The patch this nanobody covers is mostly helix, with a short loop in the middle. Acidic side chains lie toward one end and arginines toward the other, with glutamines and hydrophobic residues in between. It belongs to a DUF465 domain-containing protein from Acidobacteriota.

The target, which may be one domain of that protein: MMREPMVQEGFEISPRFRRSIEERIARLEEGADFDEAQLQFLTDQDHIRRQVRLVAVERAEALRMRLFLDRAGTRLPRPLIALDKKIS

The starting nanobody: QVQLVESGGGLVQPGGSLRLSCAASRSLSSFITMGWYRQAPGKERESVASHDTRGFALYADSVKGRFTISRDNAKNTVYLQMNSLKPEDTAVYYCTTIDRETGERSWGQGTQVTVSS

The two are predicted to dock like this:
Amino acid sequence: MMREPMVQEGFEISPRFRRSIEERIARLEEGADFDEAQLQFLTDQDHIRRQVRLVAVERAEALRMRLFLDRAGTRLPRPLIALDKKIS
Amino acid sequence: QVQLVESGGGLVQPGGSLRLSCAASRSLSSFITMGWYRQAPGKERESVASHDTRGFALYADSVKGRFTISRDNAKNTVYLQMNSLKPEDTAVYYCTTIDRETGERSWGQGTQVTVSS
């Protein structure tokens, strides 16, 4: 198990990991959309407040993940041709 | 608190149309939900239509295809276009919003819609 370094500008992730984050973002946003749609039918004010908070949390988490993806590069296996110049 | 002022109600014959307006005292971006409820005499208040922050509309089954909710963000106004009106649509119609940050629901004063020959 590799210990992750501290995040810096220009870090990279695998394409498989990128897709997994994209899938989680989609689930969070779909859940938030559903939870927001239910607000119209709620009558209990304490329940409404909790639901509004839930929607805000779900959307904020999705946004943080989108910002993470915007900063991340895509790590690909080094082509043998390109890397042979640097092996010594 | 937000002030919500409805207008556009009245008496109309079956099959007729009305457009309700709801002017809000704040930007519509302040609300996570804005929409319309109605209450007929002797009945519970029920949801009619709503707009969410993405611009999607939800409708009660009884009004689908006949009513359209819309908004004008520049005028802080929400509309309900009601077509093909039936006597069963007779009710007081209320504008309602939920504050995006506090979760507080607010109500307008209501506007009477009467569908009768």
């Amino acid at each position: 198990m590799m210990r992750e370094p501290m995040v810096q500008e220009g870090f990279e992730i695998s394409p498989r990991f990128r897709r997994s984050i994209e899938e989680r973002i989609a689930r969070l946003e779909e859940g938030a959309d559903f939870d927001e749609a239910q607000l119209q039918f709620l009558t209990d004010q304490d329940h409404i407040r909790r639901q509004v908070r839930l929607v805000a949390v779900e959307r904020a988490e999705a946004l943080r993940m989108r910002l993470f993806l915007d900063r991340a590069g895509t790590r690909l296996p080094r082509p043998l041709i390109a890397l042979d110049k640097k092996i010594s | 608190q937000v002030q919500l002022v409805e207008s556009g109600g009245g008496l109309v014959q079956p099959g007729g149309s009305l457009r309700l307006s709801c002017a809000a005292s704040r930007s519509l971006s302040s609300f996570i939900t804005m929409g319309w409820y109605r209450q007929a005499p002797g009945k519970e208040r029920e949801s009619v239509a709503s707009h969410d922050t993405r611009g999607f509309a939800l409708y009660a089954d009884s009004v689908k295809g006949r009513f359209t909710i819309s908004r004008d963000n520049a005028k802080n106004t929400v509309y309900l276009q009601m077509n093909s009106l039936k006597p069963e649509d007779t009710a007081v119609y209320y504008c309602t919003t939920i504050d995006r940050e506090t979760g507080e629901r607010s109500w307008g004063q209501g506007t009477q819609v009467t569908v009768s020959s």

Every structure and outcome here is computed, and no affinity has been measured. Residues are numbered sequentially along each chain, not by an antibody scheme. At each step a script makes a few swaps in the binder, and the variant is compared with the reference, the best design so far.

The first step makes Ile98→Met and Glu104→Arg in CDR3. Ile98 rests on the target's Leu39 and Ile48, while Glu104 lies against its Gln45 and forms a salt bridge with its Arg49. In this model, the pair appears to leave the binder far worse at binding, with no reliable pose. Arginine facing arginine may be repulsive, though the methionine could also contribute.

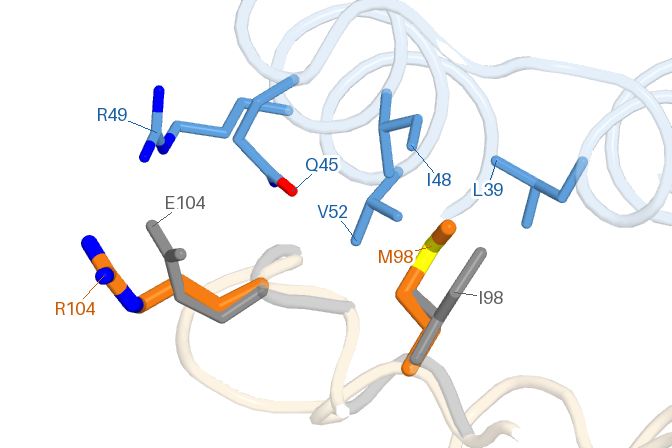
Ile98→Met and Glu104→Arg laid onto the reference pose near Leu39, Ile48 and Arg49, with old side chains gray, new ones orange and target residues blue. Throughout, dashed lines are the polar contacts of just the one model drawn; the text counts only contacts that most of the models share.

Next come Ser50→Gln in CDR2 and Asp99→Leu in CDR3. Ser50 sits against the target's Gln40, and Asp99 grazes its Val52. The variant's predicted affinity sinks far below the reference, and no convincing complex forms. Glutamine may be too long for the space beside Gln40.

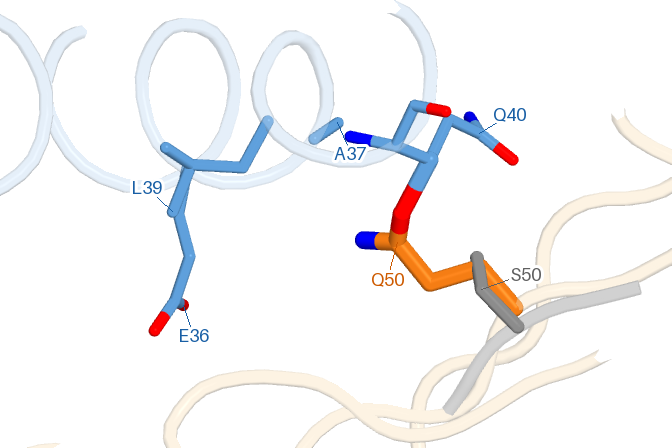
Ser50→Gln beside the target's Ala37, Leu39 and Gln40.

Ile32→Met changes a CDR1 residue nestled among the target's Glu36, Leu39, Val52 and Val55, and Glu104→Asp shortens the partner of its Arg49. Against the reference, the pair likely loses on predicted binding. Methionine keeps the same neighbors and aspartate keeps the salt bridge, but position 104 leaves Gln45, and the binder's Arg105 drops a hydrogen bond to the target's Leu39 backbone. Those losses may explain the decline.

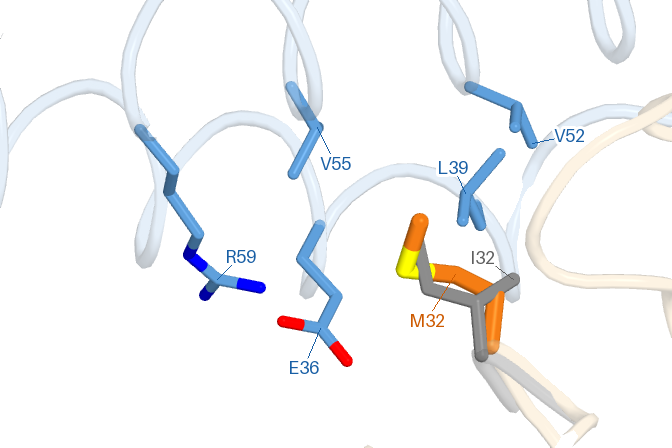
Ile32→Met among the target's Glu36, Leu39, Val52 and Val55.

Leu58→Asp and Arg105→Asn follow. Leu58, in CDR2, covers the target's Ala37. Arg105, in CDR3, hydrogen-bonds to the backbone of the target's Leu39 and Leu42, and through its own backbone to Gln45. As a result of these swaps, much predicted affinity is lost, along with any dependable pose. Asparagine probably lacks arginine's reach, and aspartate is a poor partner for alanine's methyl group.

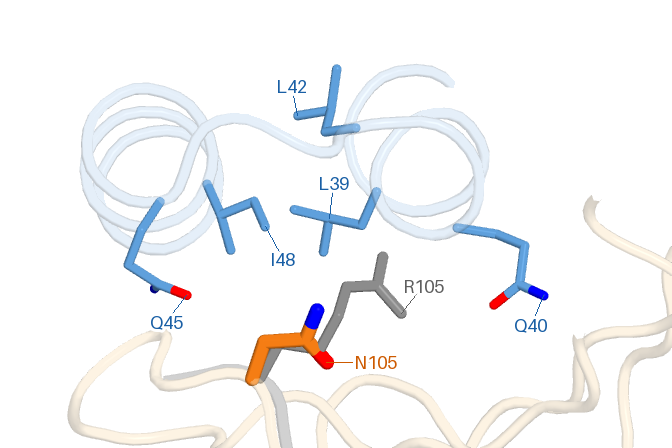
Arg105→Asn laid onto the reference pose near the target's Leu39, Leu42 and Gln45.

The next step combines Ser50→Asp, Thr53→Ser, Thr102→Ser and Glu104→Lys. Ser50 meets the target's Gln40, Thr53 in CDR2 hydrogen-bonds to Glu36, Thr102 in CDR3 brushes Arg49, and Glu104 pairs with that arginine. If all four are introduced, the predicted verdict is severe impairment, with no settled pose. Blame cannot be assigned, but the step again enlarges position 50 and puts a positive charge near Arg49.

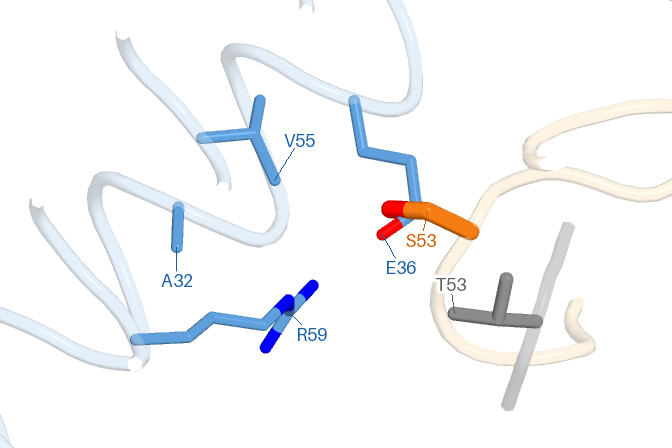
Thr53→Ser laid onto the reference pose near the target's Glu36.

Arg100→Leu replaces a CDR3 residue that only skims the target's Val52, and Glu104→Leu replaces the acid paired with its Arg49. In this model, the binder appears no better or worse at binding. The two leucines make only glancing contact, with Val52 and Gln45 respectively. The salt bridge seems dispensable, which suggests that the trouble with arginine or lysine at 104 would be the added positive charge.

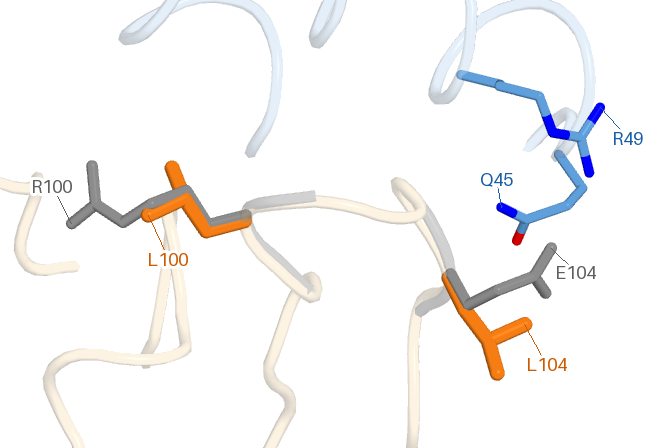
Glu104→Leu and Arg100→Leu, with the target's Gln45 and Arg49.

Now come Met34→Thr in CDR1 and Asp52→Gly in CDR2. Met34 has no lasting contact with the target, while Asp52 presses against its Glu36. The variant's predicted affinity rises above the reference, and it becomes the new reference. Thr34 makes no steady contact either, and Gly52 hardly reaches Glu36. The binder's Thr33 gains contact with the target's Leu39, and its Arg54 with the target's Arg59. Relief of repulsion between two acids is a plausible cause, though neither swap is tested alone.

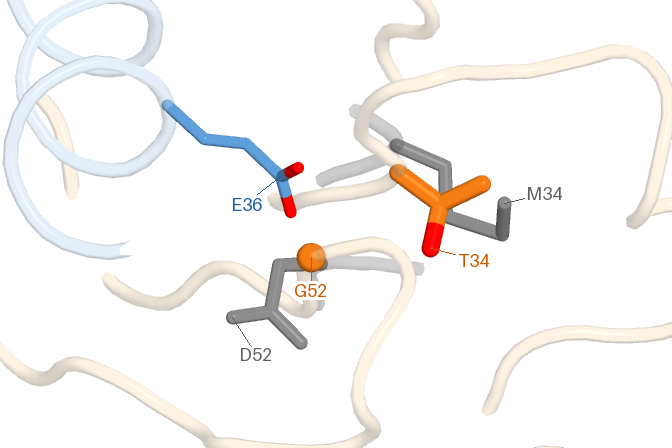
Asp52→Gly and Met34→Thr, with the target's Glu36.

Ile98→Tyr puts a ring where isoleucine meets the target's Leu39 and Ile48, and Arg100→Gln alters the light contact with its Val52. Against the reference, the pair likely loses on modelled binding. Tyr98 keeps both partners, and Gln100 has none. The binder's Thr33 gains contacts with the target's Glu36 and Gln40, while its framework Ser47 loses Gln40 and its Ile32 loses Val55. These trades do not clearly explain the result.

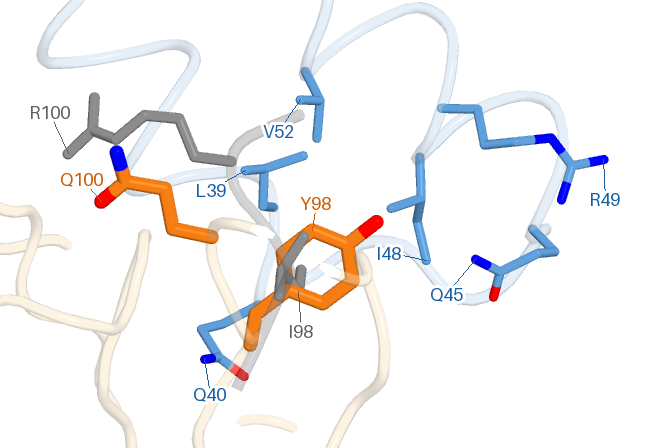
Ile98→Tyr and Arg100→Gln, with the target's Leu39, Ile48 and Val52.

Ser50→Arg and Arg100→Tyr revisit the residues beside the target's Gln40 and Val52. As a result, a great deal of predicted affinity is lost. Arg50 hydrogen-bonds to Gln40 and Tyr100 reaches the target's Ala56, but the binder's Ser47, Ala49 and Arg105 lose contacts with the target's Phe41, Gln40 and Leu42, respectively. A long side chain at 50 may pry this region apart, costing more than its new bond is worth.

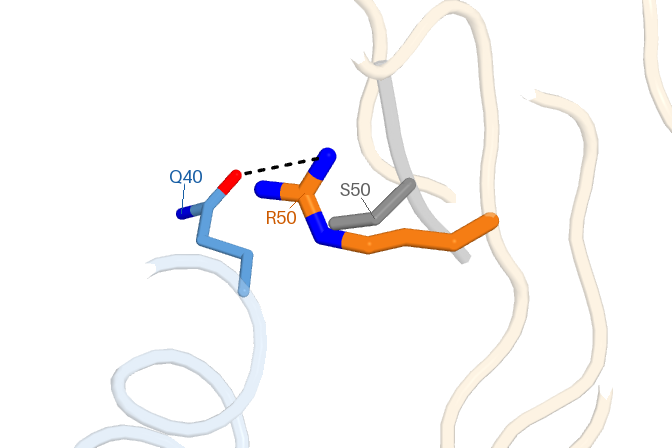
Ser50→Arg beside the target's Gln40.

Leu58→Val trims the side chain over the target's Ala37, and Thr102→Glu places an acid at the fringe of its Arg49. If both are introduced, the predicted verdict is no real change. Valine only just reaches Ala37, and glutamate forms no salt bridge. Position 58 seems to tolerate a smaller hydrophobic residue.

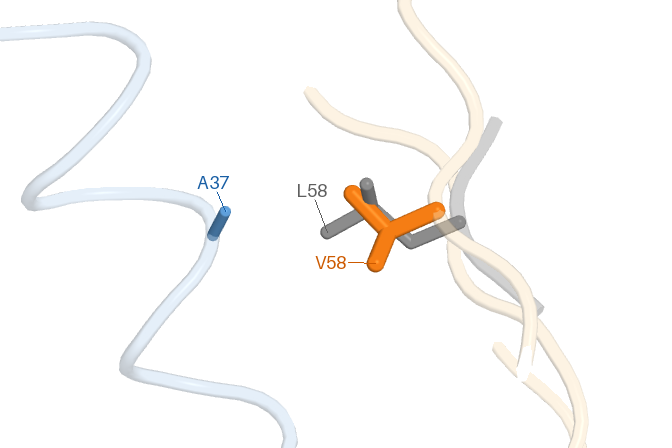
Leu58→Val beside the target's Ala37.

Gly103→Leu and Glu104→Asn change neighbors in CDR3. Gly103 makes a backbone hydrogen bond to the target's Gln45, which Glu104 only grazes in the current reference. In this model, the pair appears to leave the binder better at binding, and both swaps carry forward. Leu103 keeps the hydrogen bond and settles against the target's Arg49 and Val52, while Asn104 has no steady partner. The binder's Thr33, Ser47 and Ile32 trade contacts just as they did with Tyr98, so the surface newly covered by leucine is the likelier explanation.

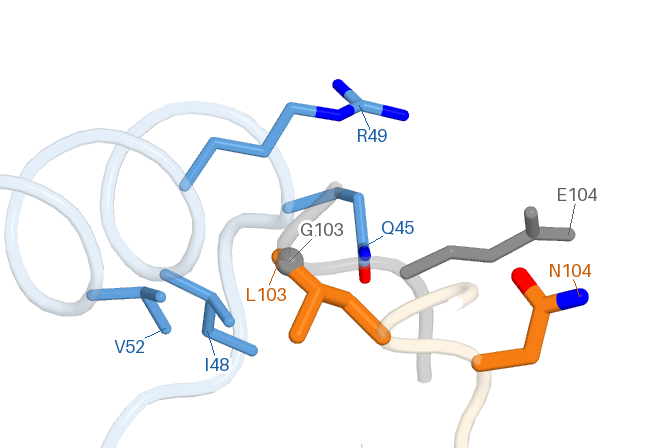
Gly103→Leu and Glu104→Asn near the target's Gln45, Arg49 and Val52.

Next are Ile32→Tyr, Gly35→Gln, Gly52→Tyr and Thr53→Asn. Ile32 touches the target's Glu36, Leu39 and Val52, Gly35 skims Gln40, Gly52 skims Glu36 and Ala37, and Thr53 hydrogen-bonds to Glu36. The variant's computed affinity falls far below the reference. Both tyrosines and the glutamine find hydrogen bonds, but the pose shifts, Asn53 lets go of Glu36, and the binder's Thr33 loses its hold on Glu36, Leu39 and Gln40. The added bulk probably cannot fit the original arrangement.

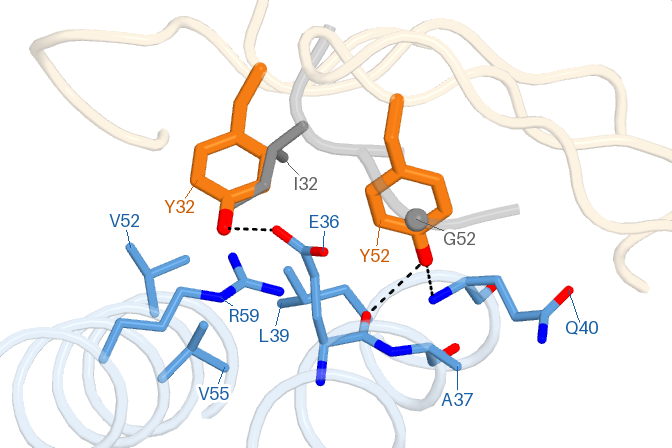
Ile32→Tyr and Gly52→Tyr near the target's Glu36, Ala37, Leu39 and Gln40.

Thr34→Asp changes a residue at the edge of the target's Gln40, and Leu103→Lys changes the one lying on its Arg49 and Val52. Against the reference, the pair likely loses heavily on predicted binding, and no reliable pose emerges. Lysine may be repelled by Arg49, while aspartate may be hard to bury near Gln40.

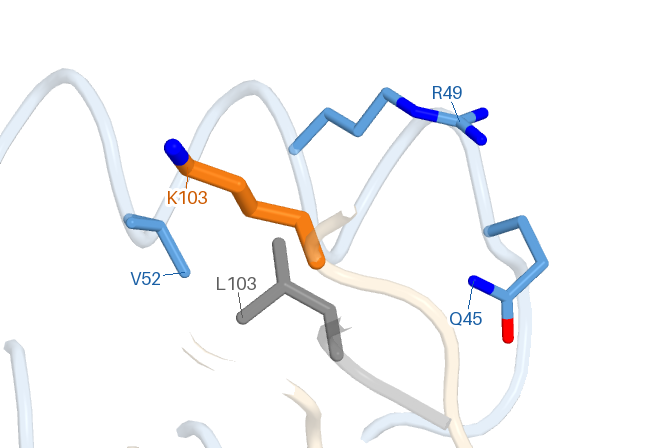
Leu103→Lys near the target's Gln45, Arg49 and Val52.

Thr33→Tyr enlarges a CDR1 residue that touches the target's Glu36 and Leu39 and hydrogen-bonds to its Gln40. Leu103→Asn puts an amide at the contact with Arg49 and Val52. As a result, predicted affinity drops steeply, and the model cannot place the binder with confidence. The ring may crowd the interface, and asparagine would be a poor cover for valine.

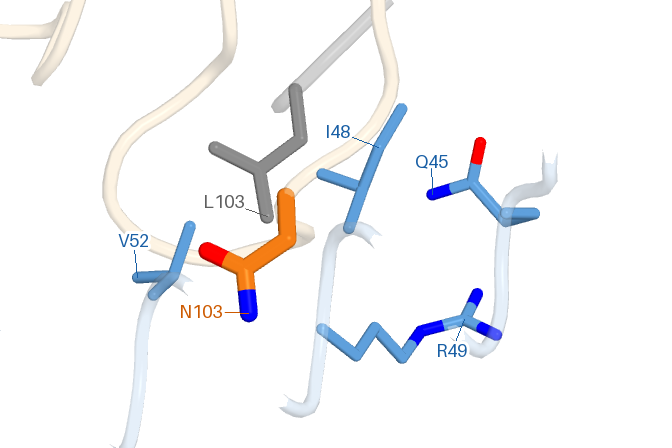
Leu103→Asn near the target's Gln45, Arg49 and Val52.

Thr53→Ser removes a methyl group beside the target's Glu36, and Leu103→Gly removes the side chain on its Arg49 and Val52. If both are introduced, the predicted verdict is impairment. Both positions keep their hydrogen bonds but lose their packing. The binder's Thr33 also slips off Glu36 and Gln40, and a new salt bridge from its Arg54 to the target's Glu29 does not compensate. This fits the idea that leucine's side chain helps.

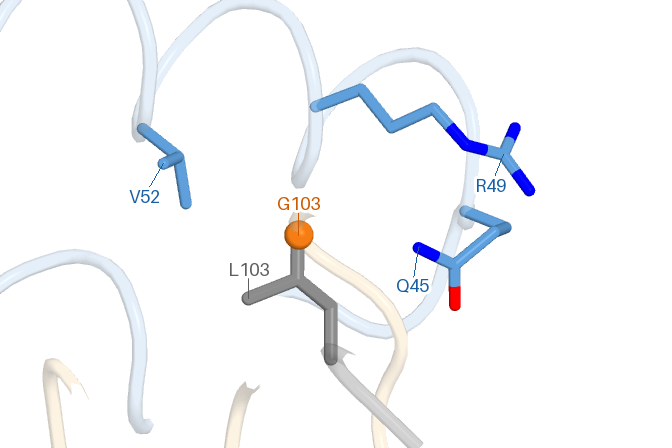
Leu103→Gly near the target's Gln45, Arg49 and Val52.

Thr33→Val comes with three CDR2 swaps: Thr53→Ser, Phe56→Lys and Ala57→Thr. Thr33 meets the target's Glu36, Leu39 and Gln40, Thr53 bonds to Glu36, Phe56 lies across Asp33, Phe34 and Ala37, and Ala57 has no steady contact. In this model, the set appears to improve binding, and it becomes the reference. Val33 keeps its neighbors without the hydrogen bond, Ser53 still holds Glu36, Lys56 covers the same three residues, and Thr57 stays clear. A few packing contacts elsewhere disappear, but the binder's Thr34, Ser47 and Thr96 gain hydrogen bonds with Gln40. A closer fit there may be responsible, though no single swap can claim credit. Serine's presence here also points to Gly103 as the previous step's problem.

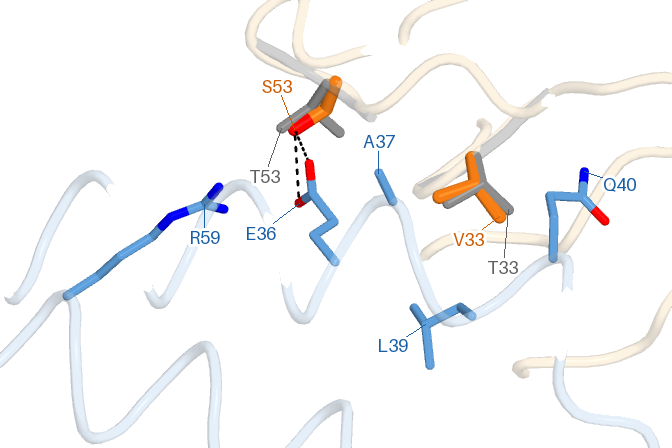
Thr33→Val and Thr53→Ser near the target's Glu36, Leu39 and Gln40.

Ile32→Leu, Gly35→Arg, Lys56→Arg and Tyr59→Arg follow. Ile32 rests on the target's Glu36, Leu39 and Val52, and Lys56 on its Asp33, Phe34 and Ala37. Gly35 and Tyr59 lightly touch the target's Gln40 and Phe41, respectively. The variant's expected affinity sinks far below the reference, with no trustworthy pose. Arginine in place of glycine is a natural suspect, since it probably needs more room than exists beside Gln40.

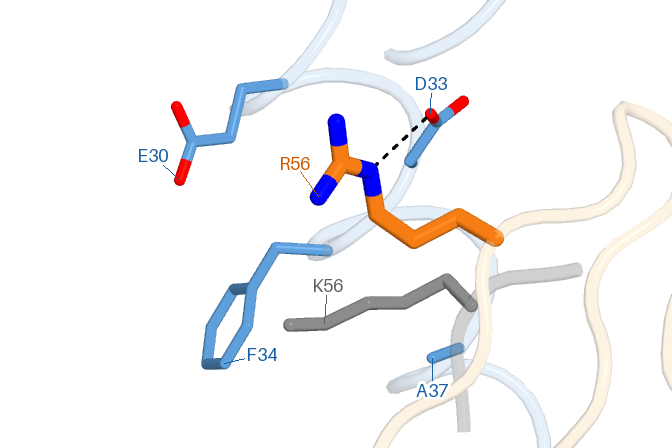
Lys56→Arg near the target's Asp33, Phe34 and Ala37.

Another step makes Gly35→Asp, Ser50→Asp, Lys56→His and Thr96→Asp. Gly35, Ser50 and CDR3's Thr96 all border the target's Gln40, Ser50 also bonds to its Ala37 backbone, and Lys56 covers its Asp33, Phe34 and Ala37. Against the reference, the set likely loses by a wide margin on predicted binding, again without a dependable pose. Three clustered acids would probably repel one another and be costly to bury.

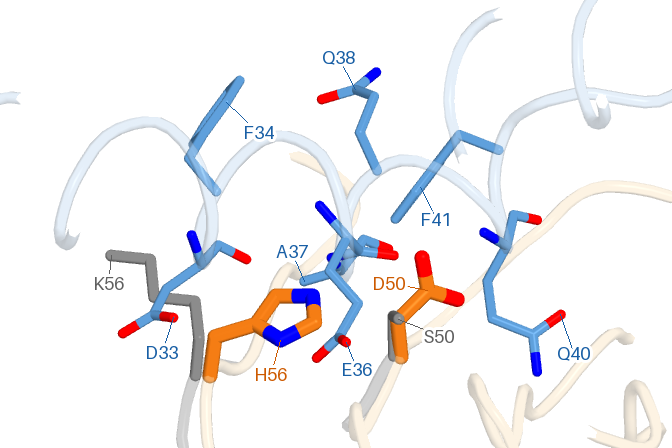
Lys56→His and Ser50→Asp laid onto the reference pose near the target's Asp33, Ala37 and Gln40.

The best design overall carries Thr33→Val, Met34→Thr, Asp52→Gly, Thr53→Ser, Phe56→Lys, Ala57→Thr, Gly103→Leu and Glu104→Asn. It is predicted to bind far better than the start, with a confidently modelled interface.

Its sequence: QVQLVESGGGLVQPGGSLRLSCAASRSLSSFIVTGWYRQAPGKERESVASHGSRGKTLYADSVKGRFTISRDNAKNTVYLQMNSLKPEDTAVYYCTTIDRETLNRSWGQGTQVTVSS

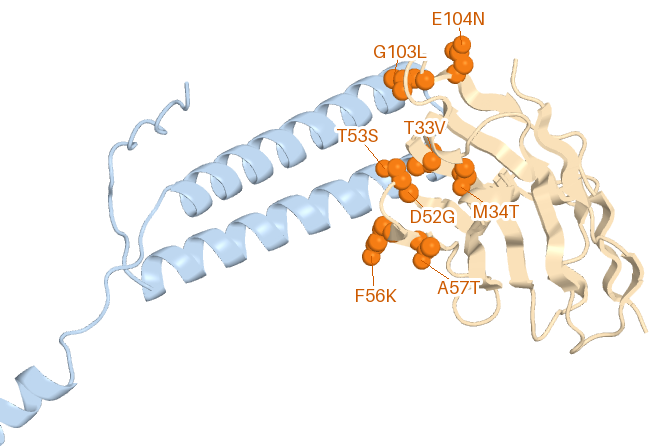
The whole final complex, with the target pale blue, the binder pale orange and side chains that differ from the start as orange spheres.

The predictions favor a binder built around the target's Gln40, which hydrogen-bonds with the binder's Thr34, Tyr37, Ser47, Thr96 and Arg105, often through backbone atoms. Nearby, they favor glycine at 35 and serine at 50, since every variant that enlarges either fares far worse. They also favor moderately sized hydrophobic residues: the binder's Ile32, Val33 and Ile98 on the target's Leu39, its Leu58 on Ala37, and its Leu103 on Arg49 and Val52.

Beside the target's Glu36, the preferred arrangement is glycine at binder position 52 and a small hydroxyl side chain at 53. Lysine at 56 suits the patch around the target's Asp33, and arginine at 105 reaches its Leu42 backbone. The things to avoid, as far as these combined swaps can show, are acids near Glu36 or clustered around Gln40, positive charges at binder positions 103 and 104 near Arg49, and bulky side chains that gain a hydrogen bond while disturbing the fit around them.